User: The target is an acetyltransferase from Brevundimonas.

Target sequence: MQEDTTLVWLGLFGAGGHAREMVESALRVAEQTPGLAPDRVVLVDRAGSGPVSGVAVLSEQEFASRPGRRLFVTAVGDGRLRRKLDAAARATGAEPVSVIDPSARVSPDAGVRAGALISPFALISAGAVVGEGFQANYYAHVSHDCRIGDWVTLGPKAGVNGHVEIGDNVTIGAGAIIRNGGPDRPLRIGRDAVIGMGAVVIADVPEGATVMGNPARVRANS

Starting minibinder sequence: MTLYKKMIKSLKFVERRLKERGVDPEDIEDFIRFLRAVNITDEDFINSNPRKDVIAFVGEEAREWLSFIFGLTDEEKKELLREFKKEVDR

Computed backbone of the complex, before any changes:
Amino acid sequence: MQEDTTLVWLGLFGAGGHAREMVESALRVAEQTPGLAPDRVVLVDRAGSGPVSGVAVLSEQEFASRPGRRLFVTAVGDGRLRRKLDAAARATGAEPVSVIDPSARVSPDAGVRAGALISPFALISAGAVVGEGFQANYYAHVSHDCRIGDWVTLGPKAGVNGHVEIGDNVTIGAGAIIRNGGPDRPLRIGRDAVIGMGAVVIADVPEGATVMGNPARVRANS
Amino acid sequence: MTLYKKMIKSLKFVERRLKERGVDPEDIEDFIRFLRAVNITDEDFINSNPRKDVIAFVGEEAREWLSFIFGLTDEEKKELLREFKKEVDR
Repeated sequence: MQEDTTLVWLGLFGAGGHAREMVESALRVAEQTPGLAPDRVVLVDRAGSGPVSGVAVLSEQEFASRPGRRLFVTAVGDGRLRRKLDAAARATGAEPVSVIDPSARVSPDAGVRAGALISPFALISAGAVVGEGFQANYYAHVSHDCRIGDWVTLGPKAGVNGHVEIGDNVTIGAGAIIRNGGPDRPLRIGRDAVIGMGAVVIADVPEGATVMGNPARVRANS
Repeated sequence: MTLYKKMIKSLKFVERRLKERGVDPEDIEDFIRFLRAVNITDEDFINSNPRKDVIAFVGEEAREWLSFIFGLTDEEKKELLREFKKEVDR
């Protein structure tokens, strides 16, 4: 028998609540992916376990040993963790793909790099450019002309208004709102910043800062 | 001292225990940064929540770190949680 190049697996790295929520979206993606049968959409964690929500859970080693093409998306919530898992999976020869729920709207004029996990009803608007490993939760939106770095996480209902630049590894908490910038003066959120749940950001956020509240202010640790 | 502030002060304990388990220092640093950020952004929830288990990693993402990066078994996670709780209560 020739090499089994038509057999496809899709591993969602994570077995927690959000990974389980995205299985349904992944199954819809599988319907459009030749060679990817529903029983080859699996969850992946370090050790493996019994099925979760009717879906097989493989260890990282078990997934790495599957024949054919191995596609993956990281489905854990923390962006730094996603980056580490992505690197490890690629080292086994697995290929990152995006899982974008069919109910999400990604503008044809937007660019979204590999490894995105985009939940139902999320919105990525015209002119937005989004880096690797992006995660947008339910109802999150990225408005026009935003530039989003790698490993960024938008919590449920997080809103990024137009002309915002977001550095790598930024986490935007559930329900947070980022004010629009201008075409000549975007609002900037520095790499590694954390935007608290429900925060209203009206000014640039420094690299590594944690901000909370309305209006959002930098939070000291103490 | 609020429960939140006790948890923040106890992050050094978590760092130390992970170092003792031989975990890569860079991975420990990233995890501690994550825990600090989550505890800060959830301050109102933590301080207003009477549940005693809120200090047990503040959600599913911490558990994902412990499993994926640190390779802890369910029993090892339980042991670490008990030790952490004792440190916070001290």

Model: All structures and effects discussed here are model predictions, untested by experiment.

User: What does A37P do to the binder?

Model: It is predicted to diminish binding. A37, in helix 2, only grazes target V194, and with proline there the binder has no reliable placement. Proline may strain the helix, though that is an inference. The starting design remains the parent, the best so far on which each change is made.

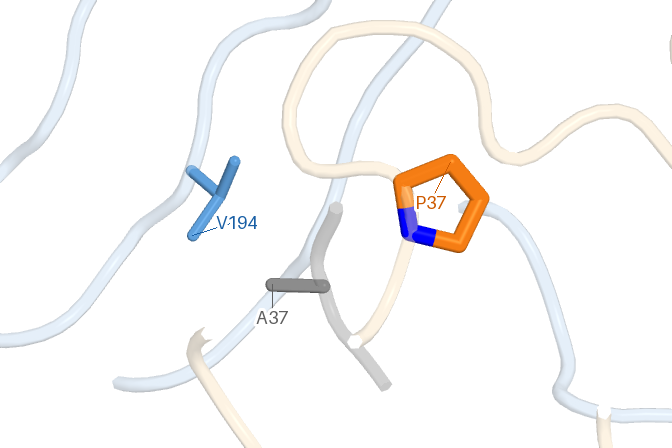
A37P is overlaid on the parent's pose beside target V194, with the old side chain gray, the new one orange and the target blue. Throughout, dashed lines are the polar contacts of just the one model drawn; only those that persist from model to model count as bonds in the text.

User: And R36H, next door?

Model: This too is predicted to diminish binding, and is dropped. R36 has no lasting contact with the target, and the histidine design cannot be placed with confidence, so contacts leave the loss unexplained.

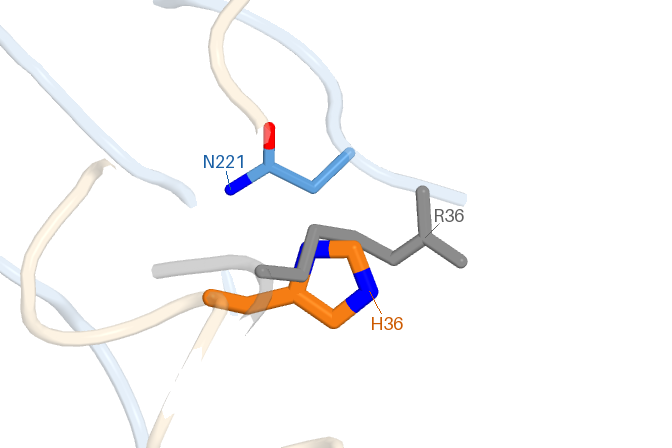
R36H is shown with target N221.

User: What about L3N?

Model: L3N is predicted to boost binding greatly, and this design becomes the parent. Neither side chain at this helix 1 position holds on to the target. Elsewhere, binder F68 settles against target R46 and leaves V44 and V76, while binder I40 loses target T210. Replacing a greasy side chain with a small polar one may alter how the binder sits, but these shifts do not account for so large a gain.

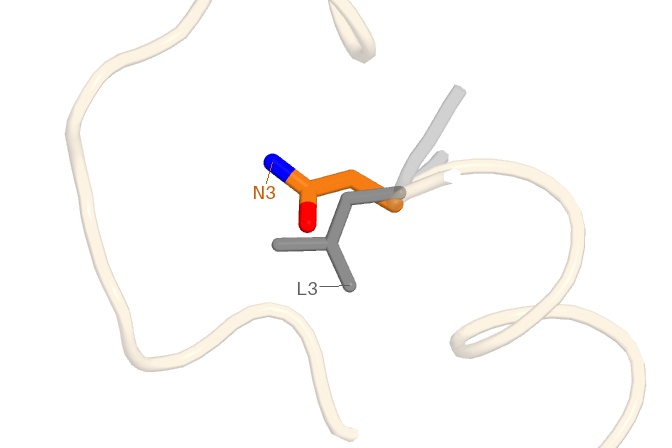
L3N is shown with no target residue near enough to draw.

User: How does T41N+F68L+G71L fare?

Model: The combination is predicted to diminish binding sharply, so the parent stays. F68, in helix 3, nestles among target G14, D45, R46, E60 and L85, whereas T41 in helix 2 and the loop residue G71 merely brush target R219 and R46, respectively. The new design has no dependable pose. Losing the aromatic ring is a plausible cause, but no single change can be blamed.

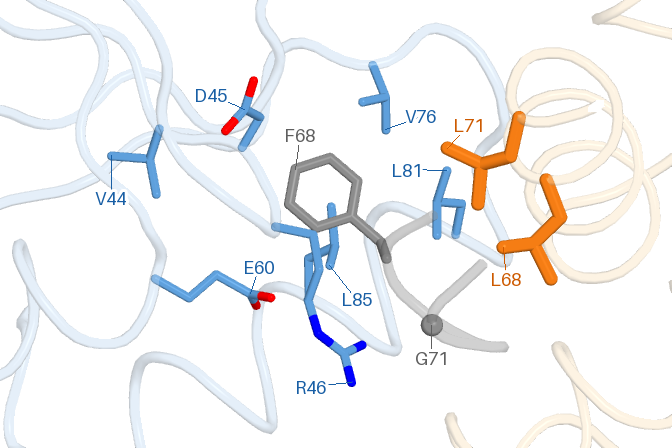
F68L and G71L are overlaid on the parent's pose among target V44, D45, R46, E60, V76, L81 and L85.

User: What if only that glycine changes, as G71S?

Model: G71S is predicted to diminish binding severely and is discarded. The light touch on target R46 gives way to an uncertain placement of the whole binder. Both designs that replace G71 fare badly, suggesting that the loop needs glycine's backbone freedom or small size.

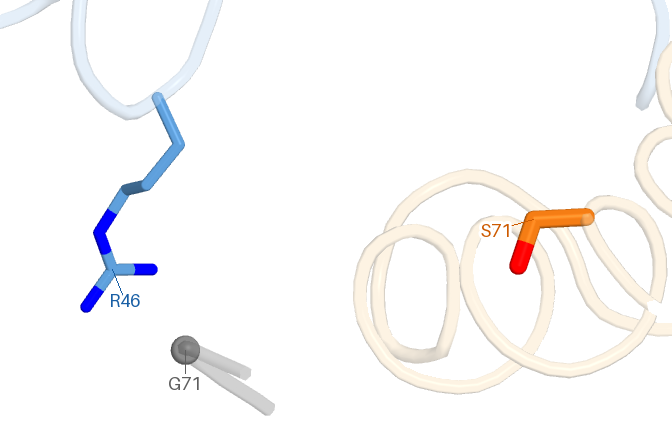
G71S is overlaid on the parent's pose next to target R46.

User: What comes of Y4Q?

Model: It is predicted to diminish binding, so tyrosine stays. Y4, in helix 1, skims target S222, while glutamine makes no persistent contact. Binder E43 gains a salt bridge to target R219, which apparently does not make up for removing the ring.

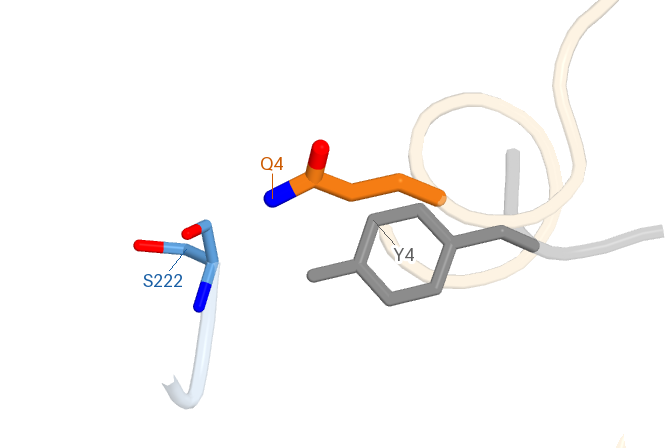
Y4Q is shown near target S222, with the parent overlaid on the new pose.

User: And N39L?

Model: This change is predicted to boost binding and joins L3N in the parent. Neither residue at this helix 2 position engages the target steadily. However, binder I40 now rests against target T210 and R219, and binder E43 pairs with R219. Meanwhile, binder E60 lets go of target G16 and G17, and binder E61 of target G77. Leucine favors helices more than asparagine does, so it may steady the stretch carrying I40.

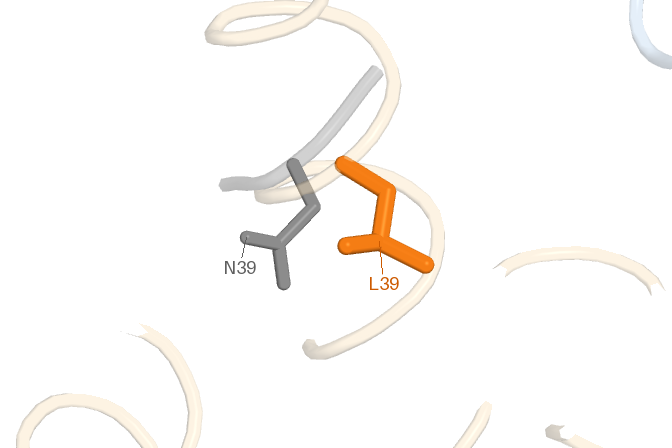
N39L is shown with no target residue within drawing range.

User: What does L81F in the binder do?

Model: It is predicted to diminish binding and is not kept. This helix 4 position has no regular target contact before or after. The larger ring might disturb the binder's own fold, but the contacts offer no explanation.

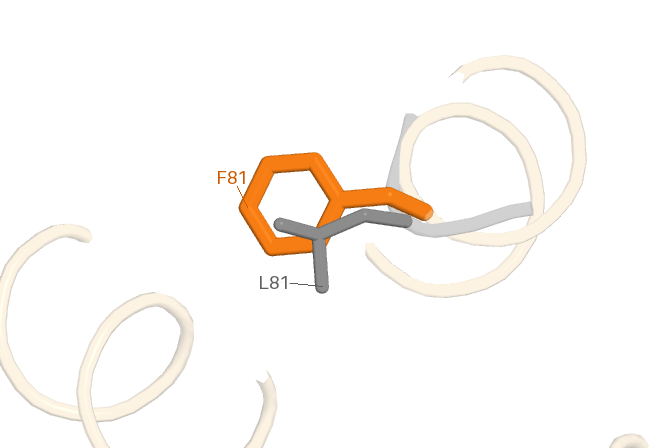
Binder L81F appears without any nearby target residue.

User: How about I69Y?

Model: Predicted binding is about the same, so the parent keeps isoleucine. I69, in helix 3, lies against target L81 and K84, and tyrosine also reaches L85. Binder E64 gains a hydrogen bond to the backbone of target G77, while binder W65 slips off target R80. This patch seems to accept either bulky side chain.

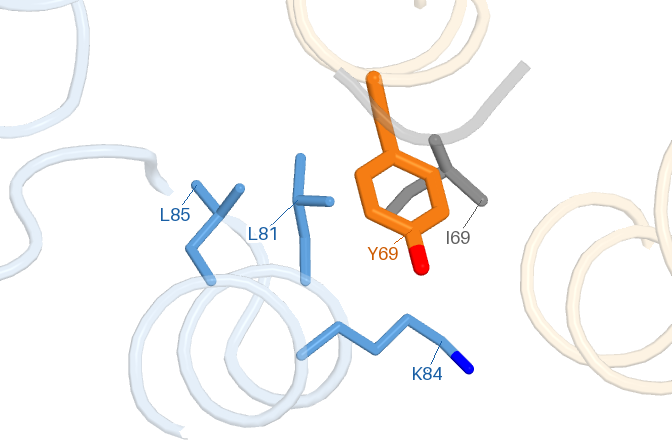
I69Y is shown against target L81, K84 and L85.

User: What happens with A37P+R51Q+K86E?

Model: Binding is predicted to be essentially unchanged, and the parent stands. P37 sits more fully on target V194 than alanine does, and binder T41 picks up target M212. Positions 51, in helix 3, and 86, in helix 4, stay out of steady contact. Since A37P alone sets back the starting design, its effect seems to depend on the surrounding sequence.

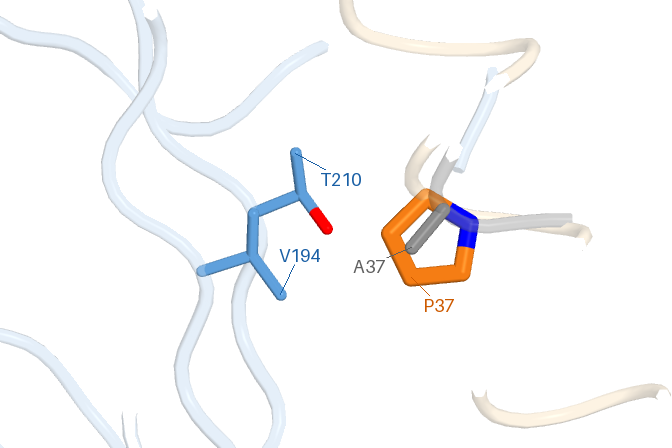
A37P is shown with target V194 and T210.

User: And S67I?

Model: S67I is predicted to diminish binding and is left behind. In helix 3, serine's glancing contact with target R46 becomes firmer with isoleucine, but binder W65 loses target R80. A branched, nonpolar side chain may suit this spot beside a charged residue less well than a small polar one.

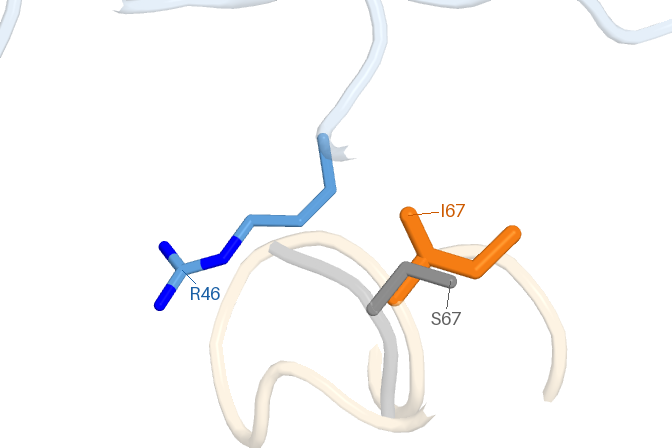
S67I is shown beside target R46.

User: What about A37P+I55M+K77I?

Model: Together they are predicted to boost binding, and all three enter the parent. P37 again tightens the contact with target V194, and binder T41 meets target M212. Positions 55, in helix 3, and 77, in helix 4, have no stable target contact either way. The same contacts appear with A37P+R51Q+K86E without a gain, so I55M or K77I may help through the binder's fold, although neither is tried alone.

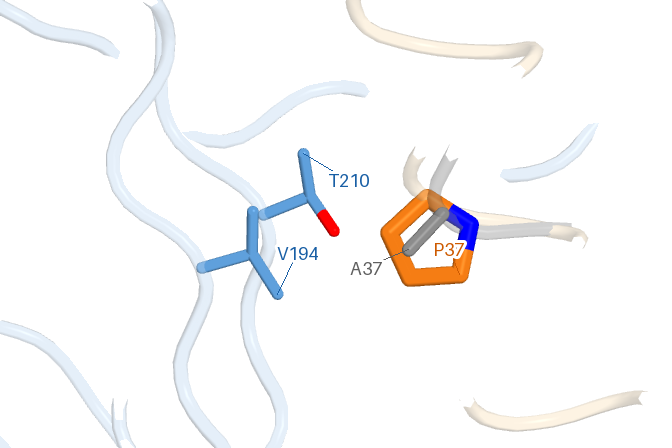
A37P in this design is drawn alongside target V194 and T210.

User: What does F68Y do?

Model: The added hydroxyl is predicted to diminish binding, so F68 stays. Tyrosine keeps target D45, R46, E60 and L85, trades G14 for F13 and V44, and hydrogen-bonds to the V44 backbone. Hydrogen bonds also form from binder E64 to target G77 and from the binder's I69 backbone to target R46. Stripping water from a hydroxyl in this pocket may cost more than the new bonds repay.

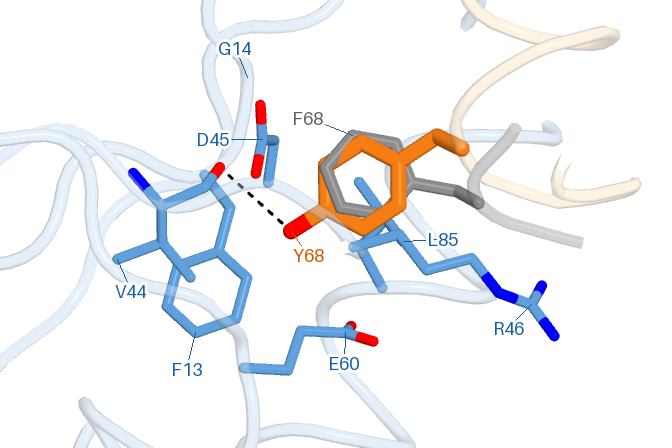
F68Y is shown among target F13, G14, V44, D45, R46, E60 and L85.

User: And N49S?

Model: It leaves predicted binding about level and is not adopted. Both side chains are small and polar, and neither engages the target consistently from this loop.

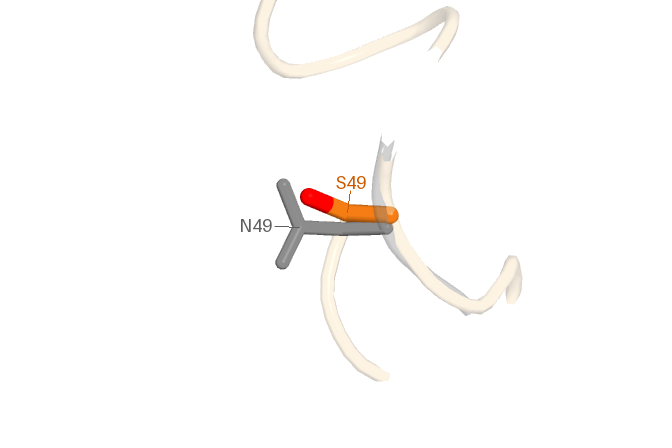
N49S is shown with no target residue close by.

User: How does K5Q turn out?

Model: It is predicted to diminish binding markedly, and lysine is retained. K5, in helix 1, just reaches target S222, and glutamine loses that touch. Binder E60 regains target G16 and G17, and binder E61 regains G77 on the target. Removing the charge may shift the binder's seating, but the size of the loss is unexplained.

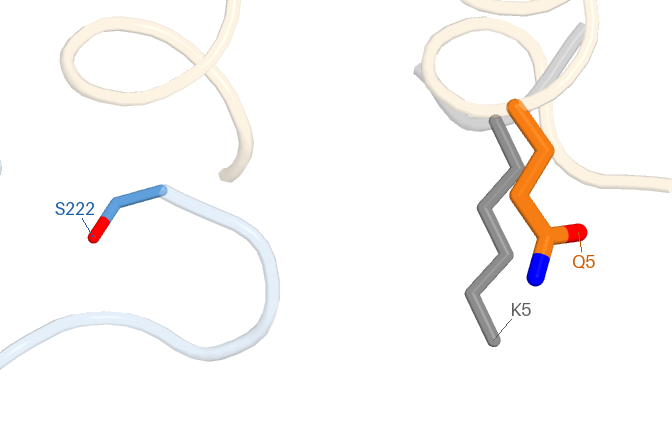
K5Q is shown near target S222.

User: What about V23Q?

Model: This change is predicted to diminish binding and is set aside. Neither residue holds the target from this loop, yet binder E60 and E61 return to the same target glycines as with K5Q. Valine may support the fold in a way that polar glutamine cannot.

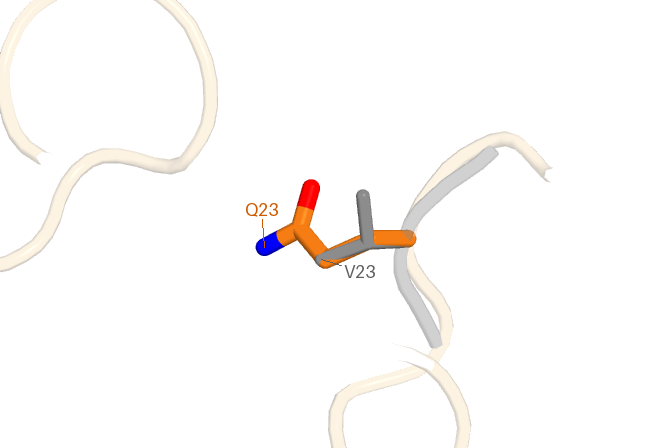
V23Q is shown with no target residue close enough to include.

User: Which design is best overall?

Model: The one carrying L3N+A37P+N39L+I55M+K77I. These changes are predicted to boost binding greatly over the start, with a confidently modelled interface.

Final sequence: MTNYKKMIKSLKFVERRLKERGVDPEDIEDFIRFLRPVLITDEDFINSNPRKDVMAFVGEEAREWLSFIFGLTDEEIKELLREFKKEVDR

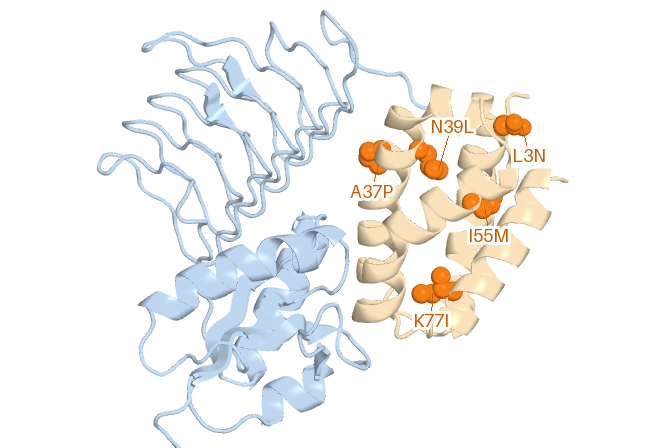
The final complex shows the target in pale blue and the binder in pale orange, with side chains that differ from the start as orange spheres.

User: So what does this target want from a binder?

Model: The predictions favor an interface carried by helices 2 and 3. On helix 3, they favor phenylalanine at 68 for the pocket around target G14, R46 and L85, and a bulky residue at 69 against target L81 and K84. Binder W65 lies along target R80, L81 and K84 and hydrogen-bonds to D78, while binder E64 meets target V76.

On helix 2, the acidic D27 and D30 pair with target K84, and F34 covers target D78. Binder P37, I40 and T41 offer compact surfaces to target V194, T210 and M212, and the acidic E43 pairs with target R219. Most of these positions, like W65, are never varied, so their preferences are read from the modelled structure.

Away from direct contact, the predictions favor N3 and L39, and M55 and I77 in company with P37. They disfavor a hydroxyl on the ring at 68, isoleucine at 67, loss of G71, and the replacements tried at binder Y4, K5, V23, R36 and L81. Extra contacts alone are an unreliable guide to better predicted binding.